# Minibinder interface with the putative mutator protein MutT4

The target is the putative mutator protein MutT4 from Lactobacillaceae, possibly a single domain of it.

Target sequence: MATGYIGDIRRLVGHMPLILNTAGGILLNDKKQVLLNLRTDTHNWSLPGGYMEFGETFAQTCVREYKEDSGVDVEIVRPLKLFDEGIFTYPNGDKVQNVTQLFLVKKVGGGLLSAETDETIELDYFDFDQLPPLLNQQTEDMLAFAKDNV

Starting minibinder: MTEAERTQARIREILDEQLADPGLTGIQRLNFEQLRETLEKATKMRDEERLTRQARGLLAFVEEVAAQ

Predicted structure:
């Protein structure tokens, strides 16, 4: 759980807009379906991933957050694209512009969490042509890009 | 009507009622508007079993948010 840097900044600035770095990963199963997680805070689906902590690279962020969100240990296969146009307001009123590095990842260990956590209600694989309701426009753009580039 | 359709109709009723409340704060309005978008996107799901599961979960969530 990343409660350090981001939490400290929010305690100082409240809901003021922040520009934050994030990373997410595309993990495919043998049927070329992508792993998504259903979020507790918004009740819609996103890519496993999250915010960079002070001192991390994007790749380190992706691996750490992937484990936290999904239970899966991943390695980076390659970077896919940086997305910097994501503006979003979370249900608690926090406003962000997300600078997100999207990666292609592969499973190297661990296993999908089988029970709801504080952050994730459910994990499932989806066809790119049959996506569930997604978190925001940036998530939609990332999955549309991935469909054509993985 | 399928179970998913009945459940989605109930969600829509709750959201319409909440969004019509003049006492709604700006953050509450944004949250209910985002949930309405989630509902509309969910109607495009074609796997009936997943659609029903999504609808059930969303109803419970919307009920909880509306009770706050």
């Amino acid at each position: 759980m990343a409660t350090g840097y981001i939490g400290d900044i929010r305690r100082l600035v409240g809901h003021m807009p922040l520009i934050l770095n994030t990373a997410g990963g595309i993990l495919l199963n043998d049927k070329k379906q992508v792993l998504l997680n259903l979020r507790t805070d918004t009740h819609n689906w996103s890519l496993p991933g999250g915010y960079m902590e002070f001192g991390e690279t994007f790749a380190q962020t992706c691996v750490r957050e992937y484990k936290e969100d999904s239970g899966v240990d991943v390695e980076i296969v390659r970077p896919l694209k940086l997305f910097d146009e994501g503006i979003f307001t979370y249900p608690n009123g926090d406003k962000v512009q997300n600078v997100t590095q999207l990666f292609l990842v592969k499973k190297v260990g661990g296993g999908l969490l089988s029970a709801e956590t504080d952050e994730t209600i459910e994990l499932d694989y989806f066809d790119f042509d049959q996506l569930p309701p997604l978190l925001n426009q940036q998530t939609e753009d990332m999955l549309a890009f991935a469909k054509d580039n993985v | 009507m399928t179970e998913a359709e009945r459940t989605q109709a109930r969600i829509r009723e709750i959201l319409d009622e909440q969004l019509a409340d003049p006492g709604l704060t700006g953050i509450q309005r944004l949250n209910f508007e985002q949930l309405r978008e989630t509902l509309e996107k969910a109607t495009k799901m074609r796997d009936e079993e997943r659609l029903t599961r999504q609808a059930r979960g969303l109803l419970a969530f919307v009920e909880e948010v509306a009770a706050q």

All structures and outcomes here are computed, and none is measured by experiment.

## Helix 2 and the target around P91

Candidate 1, L30Y/Q34V, ranks far worse than the starting design. In the start, binder L30 rests against target T89, and binder Q34 hydrogen-bonds to the backbone of the same residue. The candidate has no reliable predicted binding mode. Tyrosine needs more room than leucine and valine has no polar side chain, so either replacement could be responsible. The starting design remains the parent sequence.

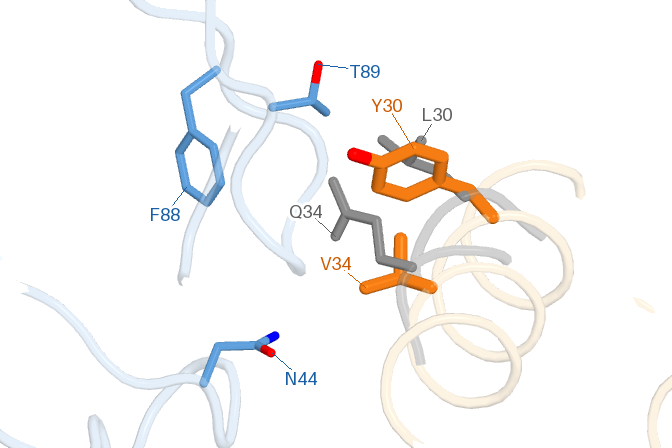
L30Y/Q34V with target N44, F88 and T89, showing old side chains in gray, new ones in orange and target residues in blue. Each close-up shows one of several predicted models, with close polar atoms joined by dashes; the text counts only contacts that most of the models share.

Candidate 2, N31R, ranks better. Binder N31 lies against target P91 and hydrogen-bonds to its backbone. Arginine keeps the contact but loses the bond, and elsewhere binder F61 loses touch with target T42. These losses do not explain the gain, though a positive charge may suit a target with many acidic residues. N31R is carried forward into the parent sequence.

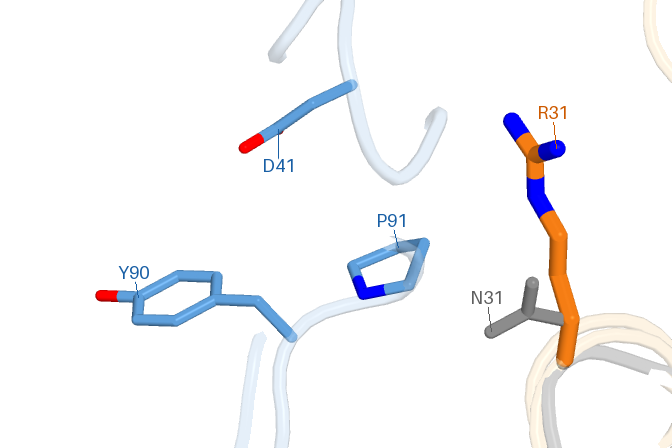
N31R with target D41, Y90 and P91.

## Helix 3 and the residues leading into it

Candidate 3, R46A/L58A, is expected to be a far weaker binder than the parent sequence. Binder R46, in the loop between helices 2 and 3, leans on target Q130. Binder L58, in helix 3, lies against target H43 and hydrogen-bonds to it through its own backbone. With both side chains cut to methyl groups, the placement of the binder becomes uncertain. Lost contact surface is a plausible cause, but the share of each replacement is unknown.

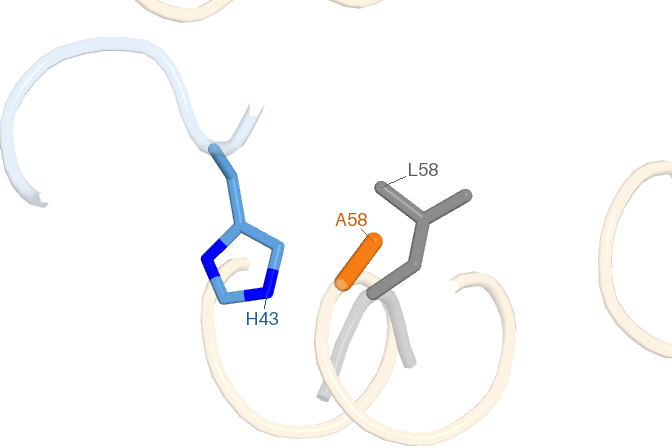
L58A with target H43.

Candidate 4, F61M, is inferior by the score. Binder F61 in helix 3 touches target H43, while methionine reaches both H43 and T42. New hydrogen bonds also appear, from binder R31 to the backbone of target D41 and between binder Q54 and target H43. The added contacts do not account for the decline. A flat, rigid ring may suit the histidine better than a flexible chain does.

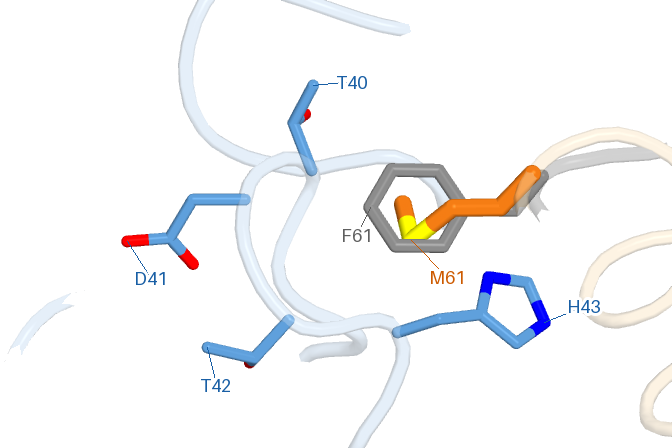
F61M with target T40, D41, T42 and H43.

Candidate 5, K41E, ranks far below the parent sequence. Binder K41 in helix 2 lays its chain against target P133 and forms a salt bridge with target E140. With glutamate, no dependable complex is predicted. The likely reason is that the replacement turns an attraction into a repulsion between two carboxylates.

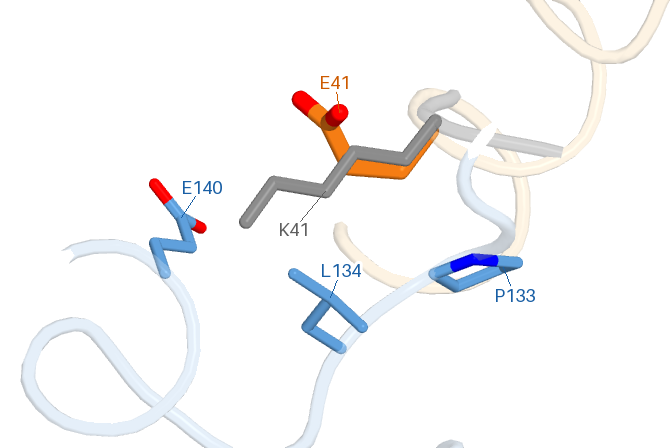
K41E with target P133, L134 and E140.

Candidate 6, R46M/R53A, is far inferior by the score. Methionine at binder position 46 only grazes target Q130, where arginine makes a fuller contact. In helix 3, binder R53 forms salt bridges with target E122 and D124, whereas alanine makes no lasting contact. The binder gives up positive charge at both positions, and their effects cannot be separated here.

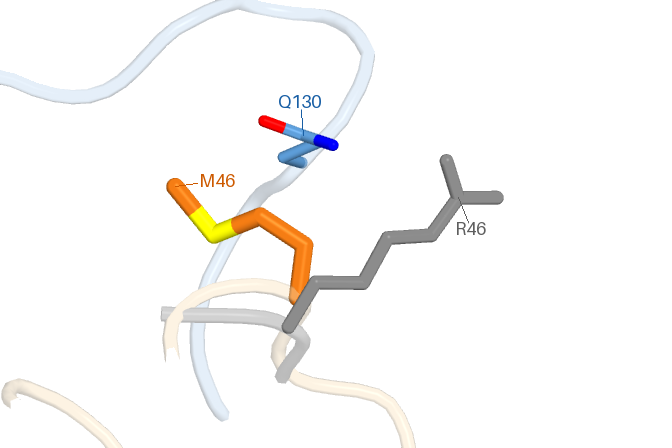
R46M with target Q130.

Candidate 7, F61I, is predicted to bind far more weakly. The contact of binder F61 with target H43 gives way to a model in which the binder has no well-defined position. Isoleucine is hydrophobic too, but it is shorter, branches close to the backbone and has no flat face. Together with F61M, this suggests that shape matters here as well as hydrophobicity.

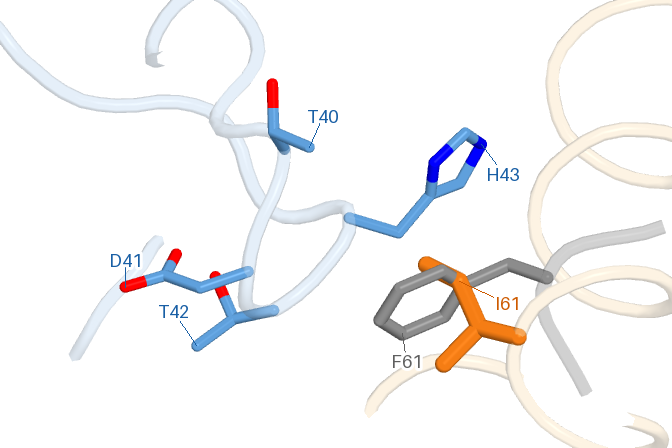
F61I with target T40, D41, T42 and H43.

## Polar contacts in helices 2 and 3 and their connecting loop

Candidate 8, Q34L/T38V, ranks far worse. In the parent sequence, binder Q34 hydrogen-bonds to the backbone of target T89, and binder T38 hydrogen-bonds to target N44 while touching target P133. Valine has nearly the shape of threonine but no hydroxyl, and leucine has no amide. Neither can make the original side-chain bond, which may be why the candidate's docking is unreliable.

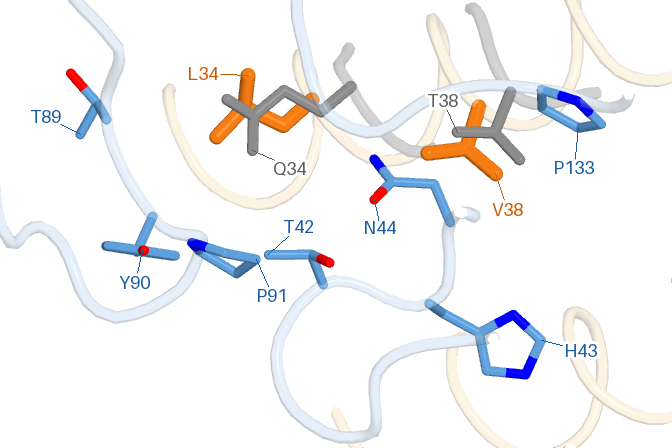
Q34L/T38V with target T42, H43, N44, T89, Y90, P91 and P133.

Candidate 9, R46T, is expected to be a much weaker binder. Binder R46 only rests against target Q130 in the parent sequence, yet this replacement alone leaves no trustworthy binding mode. So modest a contact hardly explains the size of the effect. Arginine's reach or charge may be needed, or it may help shape the binder's loop.

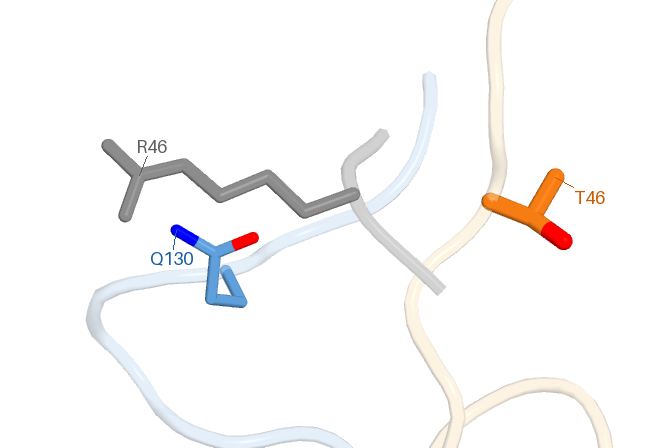
R46T, laid onto the earlier design's pose, with target Q130.

Candidate 10, R46Q/Q54M, also falls far below the parent sequence in rank. It alters the contact of binder R46 with target Q130 and removes the amide through which binder Q54, in helix 3, hydrogen-bonds to target W45. The resulting complex is too uncertain to interpret. Given the other replacements at position 46, losing the arginine could be enough, so little can be concluded about methionine at 54.

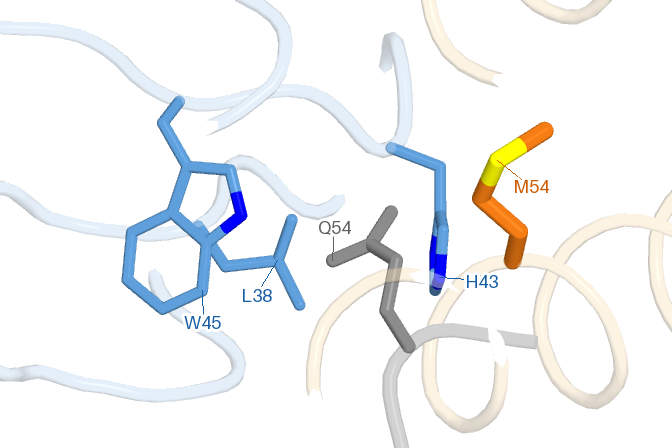
Q54M, laid onto the earlier design's pose, with target L38, H43 and W45.

## Helix 1 and the length of helix 2

Candidate 11, A9R/I27E, is far inferior by the score. Binder position 9, in helix 1, has no persistent target contact with either side chain. Binder I27 in helix 2 just brushes target P91, while glutamate lies against target P91 and N92. The fuller contact does not explain the result. A carboxylate may be costly to shield from water here, or arginine at 9 may disturb the binder itself.

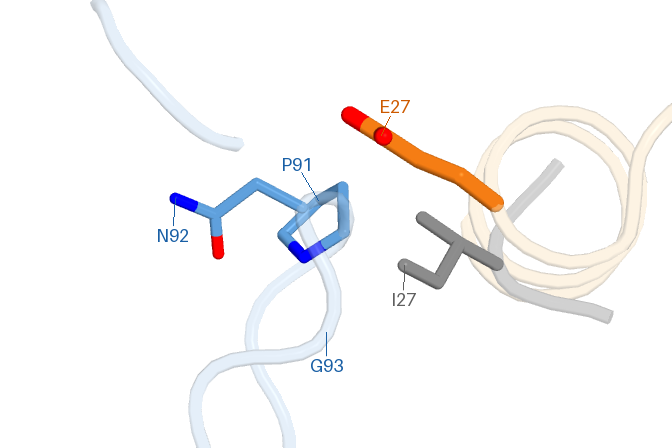
I27E with target P91, N92 and G93.

Candidate 12, K44D/R53Q, ranks far worse. Binder K44 in helix 2 makes no stable contact with the target, while binder R53 pairs with target E122 and D124. The prediction finds no convincing placement for the candidate. Both replacements make the binder more negative, which could be unfavorable against an acidic target, and aspartate is also a poor helix former.

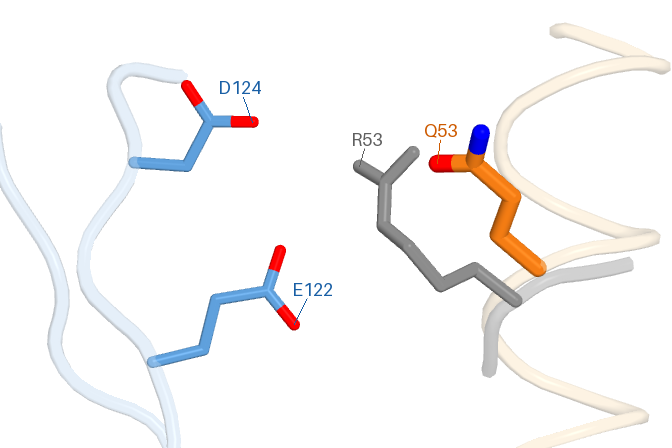
R53Q with target E122 and D124.

Candidate 13, Q34L, is expected to be a weaker binder. Binder position 34 exchanges its hydrogen bond to the backbone of target T89 for a nonpolar contact with target P91. A polar side chain may be more comfortable beside this stretch of backbone. The drop is smaller than that of Q34L/T38V on the same parent sequence, which implicates T38V and suggests that the hydroxyl of binder T38 matters.

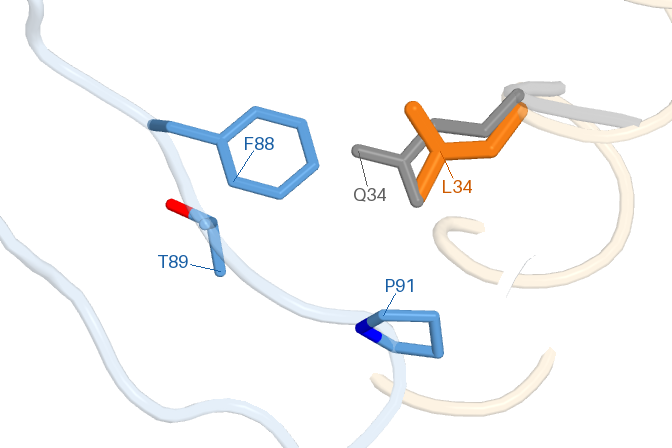
Q34L with target F88, T89 and P91.

Candidate 14, L30H/K41M, ranks much worse. In the parent sequence, binder L30 touches target T89, and binder K41 engages target P133 and E140. No credible arrangement is predicted for the candidate. Methionine resembles the hydrocarbon part of lysine but cannot form its salt bridge. The result agrees with a need for positive charge at 41, although the more polar histidine at 30 may contribute.

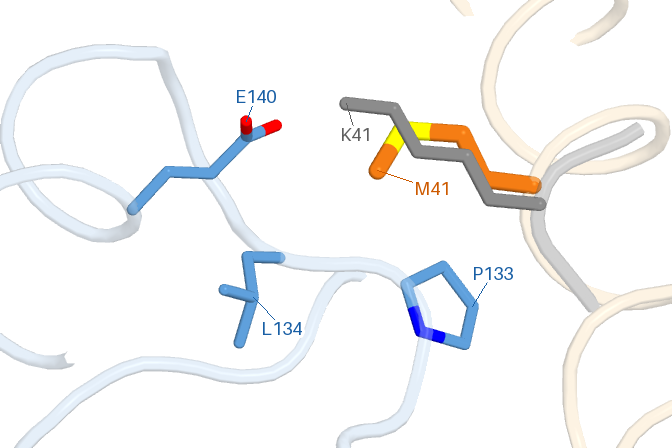
K41M with target P133, L134 and E140.

## Helix 3 and the target around H43 and E122

Candidate 15, Q18R/Q54F, is superior by the score. Binder position 18, in helix 1, makes no sustained target contact before or after. At binder position 54, the hydrogen bond to target W45 is replaced by a phenyl ring nestled against target L38, H43 and P133, while binder A42 loses contact with P133. Burying the ring among these largely nonpolar surfaces is the likeliest source of the gain, though Q54F is not tested alone. Both replacements join N31R in the parent sequence.

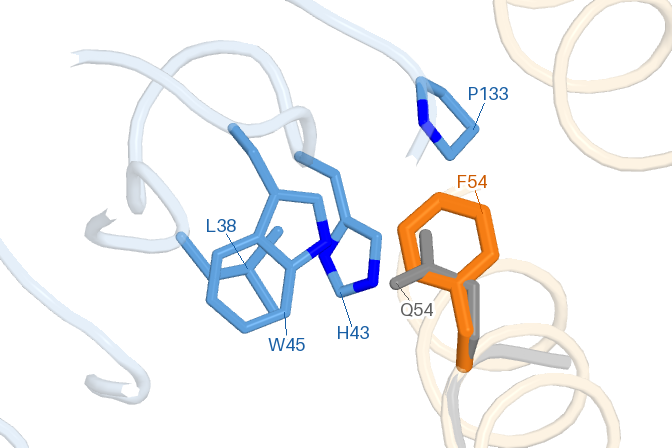
Q54F with target L38, H43, W45 and P133.

Candidate 16, R53Q, ranks about the same as this new parent sequence. Binder R53 now pairs only with target E122, and glutamine gives up that salt bridge without finding another steady partner. The bridge seems to add little in this setting. That casts suspicion on K44D in candidate 12, but the parent sequences differ, so the comparison is not conclusive. R53 is retained.

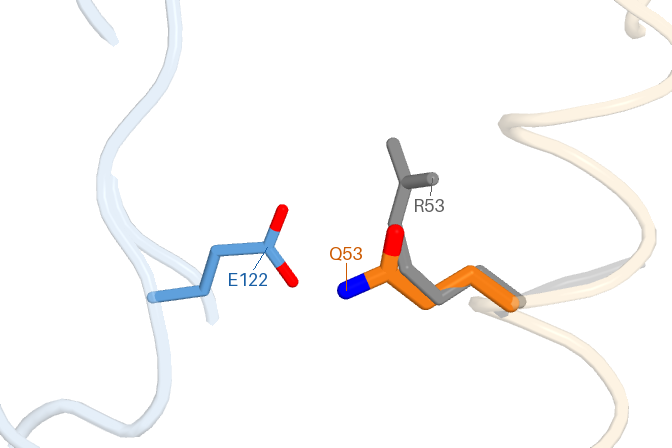
R53Q with target E122.

Candidate 17, F61W, is predicted to be a weaker binder. In the current parent sequence, binder F61 touches target T42 and H43, whereas tryptophan touches only H43. The larger ring system may fit this surface less well. With methionine and isoleucine also ranking worse, the position appears to favor the particular size and shape of phenylalanine.

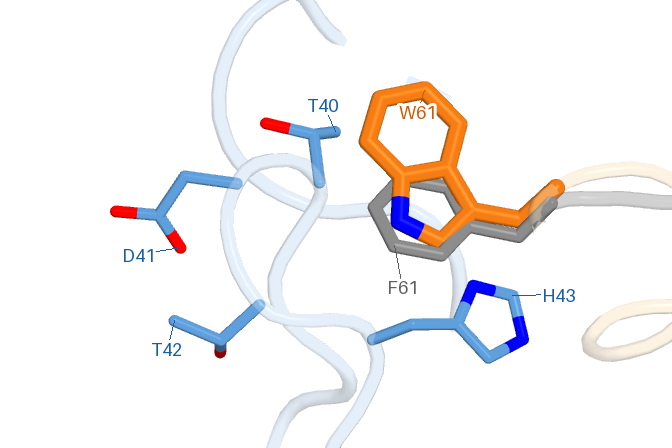
F61W with target T40, D41, T42 and H43.

## Helix 2 and the backbone of target T89 and P91

Candidate 18, R31N/Q34N, ranks better. Returning binder position 31 to asparagine restores its hydrogen bond to the backbone of target P91. The shorter amide at binder position 34 loses the bond to target T89 and makes no regular contact, while binder I27 settles against target G93. Shortening residue 34 might let this end of helix 2 sit more favorably, but neither replacement is isolated. Since N31R ranks better in candidate 2, the preference at 31 may depend on the surrounding sequence. Both replacements enter the parent sequence.

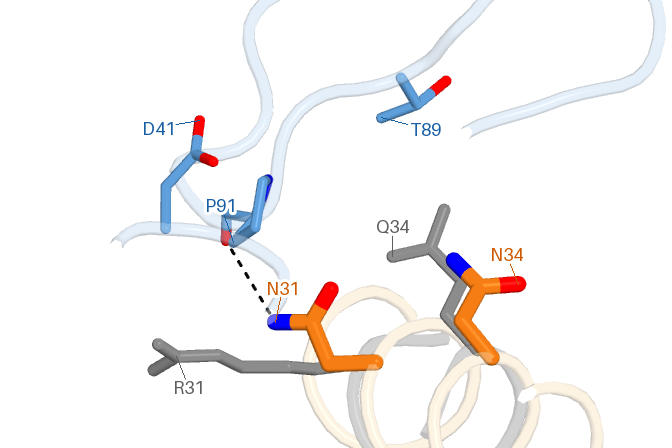
R31N/Q34N with target D41, T89 and P91.

Candidate 19, N31D, is inferior by the score. Aspartate stays against target P91 but loses the backbone hydrogen bond that binder N31 makes. It has almost the same shape as asparagine, with a negative charge and no side-chain hydrogen to donate. Arginine does well in candidate 2 without that bond, so the charge is probably at least part of the cost. N31 is retained.

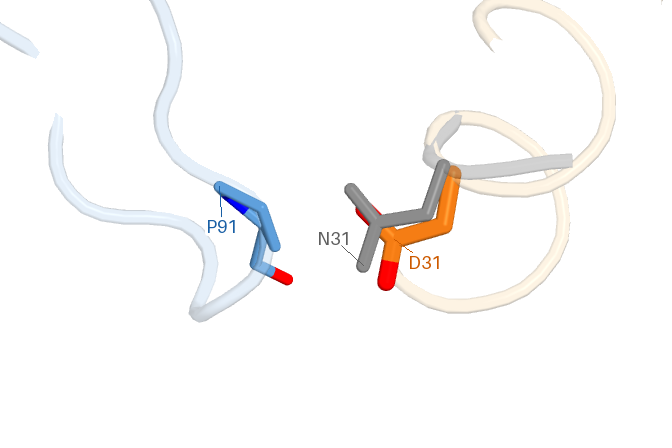
N31D with target P91.

## What the target wants from a binder

The best design overall is candidate 18, which differs from the start by Q18R/Q34N/Q54F. It ranks far better than the starting design, and its interface is predicted with confidence.

Final minibinder: MTEAERTQARIREILDERLADPGLTGIQRLNFENLRETLEKATKMRDEERLTRFARGLLAFVEEVAAQ

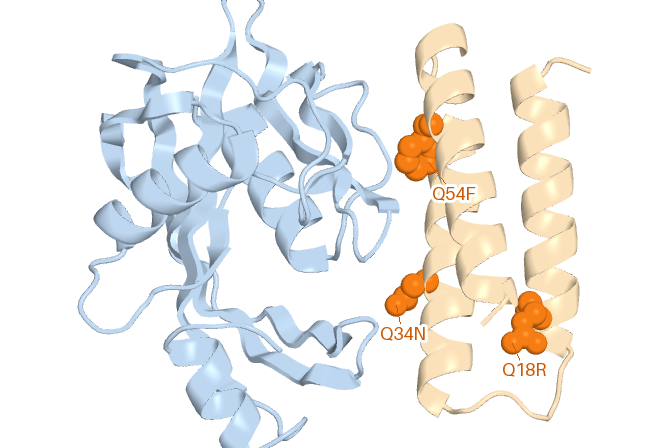
The final complex, with the target in pale blue, the binder in pale orange and side chains that differ from the start as orange spheres.

On helix 3, the predictions favor a hydrophobic face against the target around H43. Binder F54 meets target L38, H43 and P133, binder L58 lies against H43, and binder F61 covers target D41, T42 and H43. The evidence for phenylalanine is direct at 61, where methionine, isoleucine and tryptophan all rank worse. Support for F54 and L58 comes only from paired replacements.

Around target P133, they favor side chains that combine nonpolar contact with a polar partner: the hydroxyl of binder T38 for target N44, and the positive charge of binder K41 for target E140. They also favor arginine at binder position 46, beside target Q130, since every candidate that replaces it ranks far worse. Binder M45 touches target P133, and binder R50 engages target D124, Y125 and F126, but neither is tested. Binder R53 can become glutamine with little predicted effect once F54 and R18 are present.

Along target T89 to G93, the best design keeps nonpolar I27 and L30 and uses N31 to bond to the backbone of target P91. Binder position 34 seems to prefer a polar residue but need not bond to the target.

The predictions argue against acidic residues at binder positions 31 and 41 and, less certainly, at 27 and 44. They also disfavor nonpolar replacements at 34 and 38, and show that added contacts do not by themselves make a design rank better.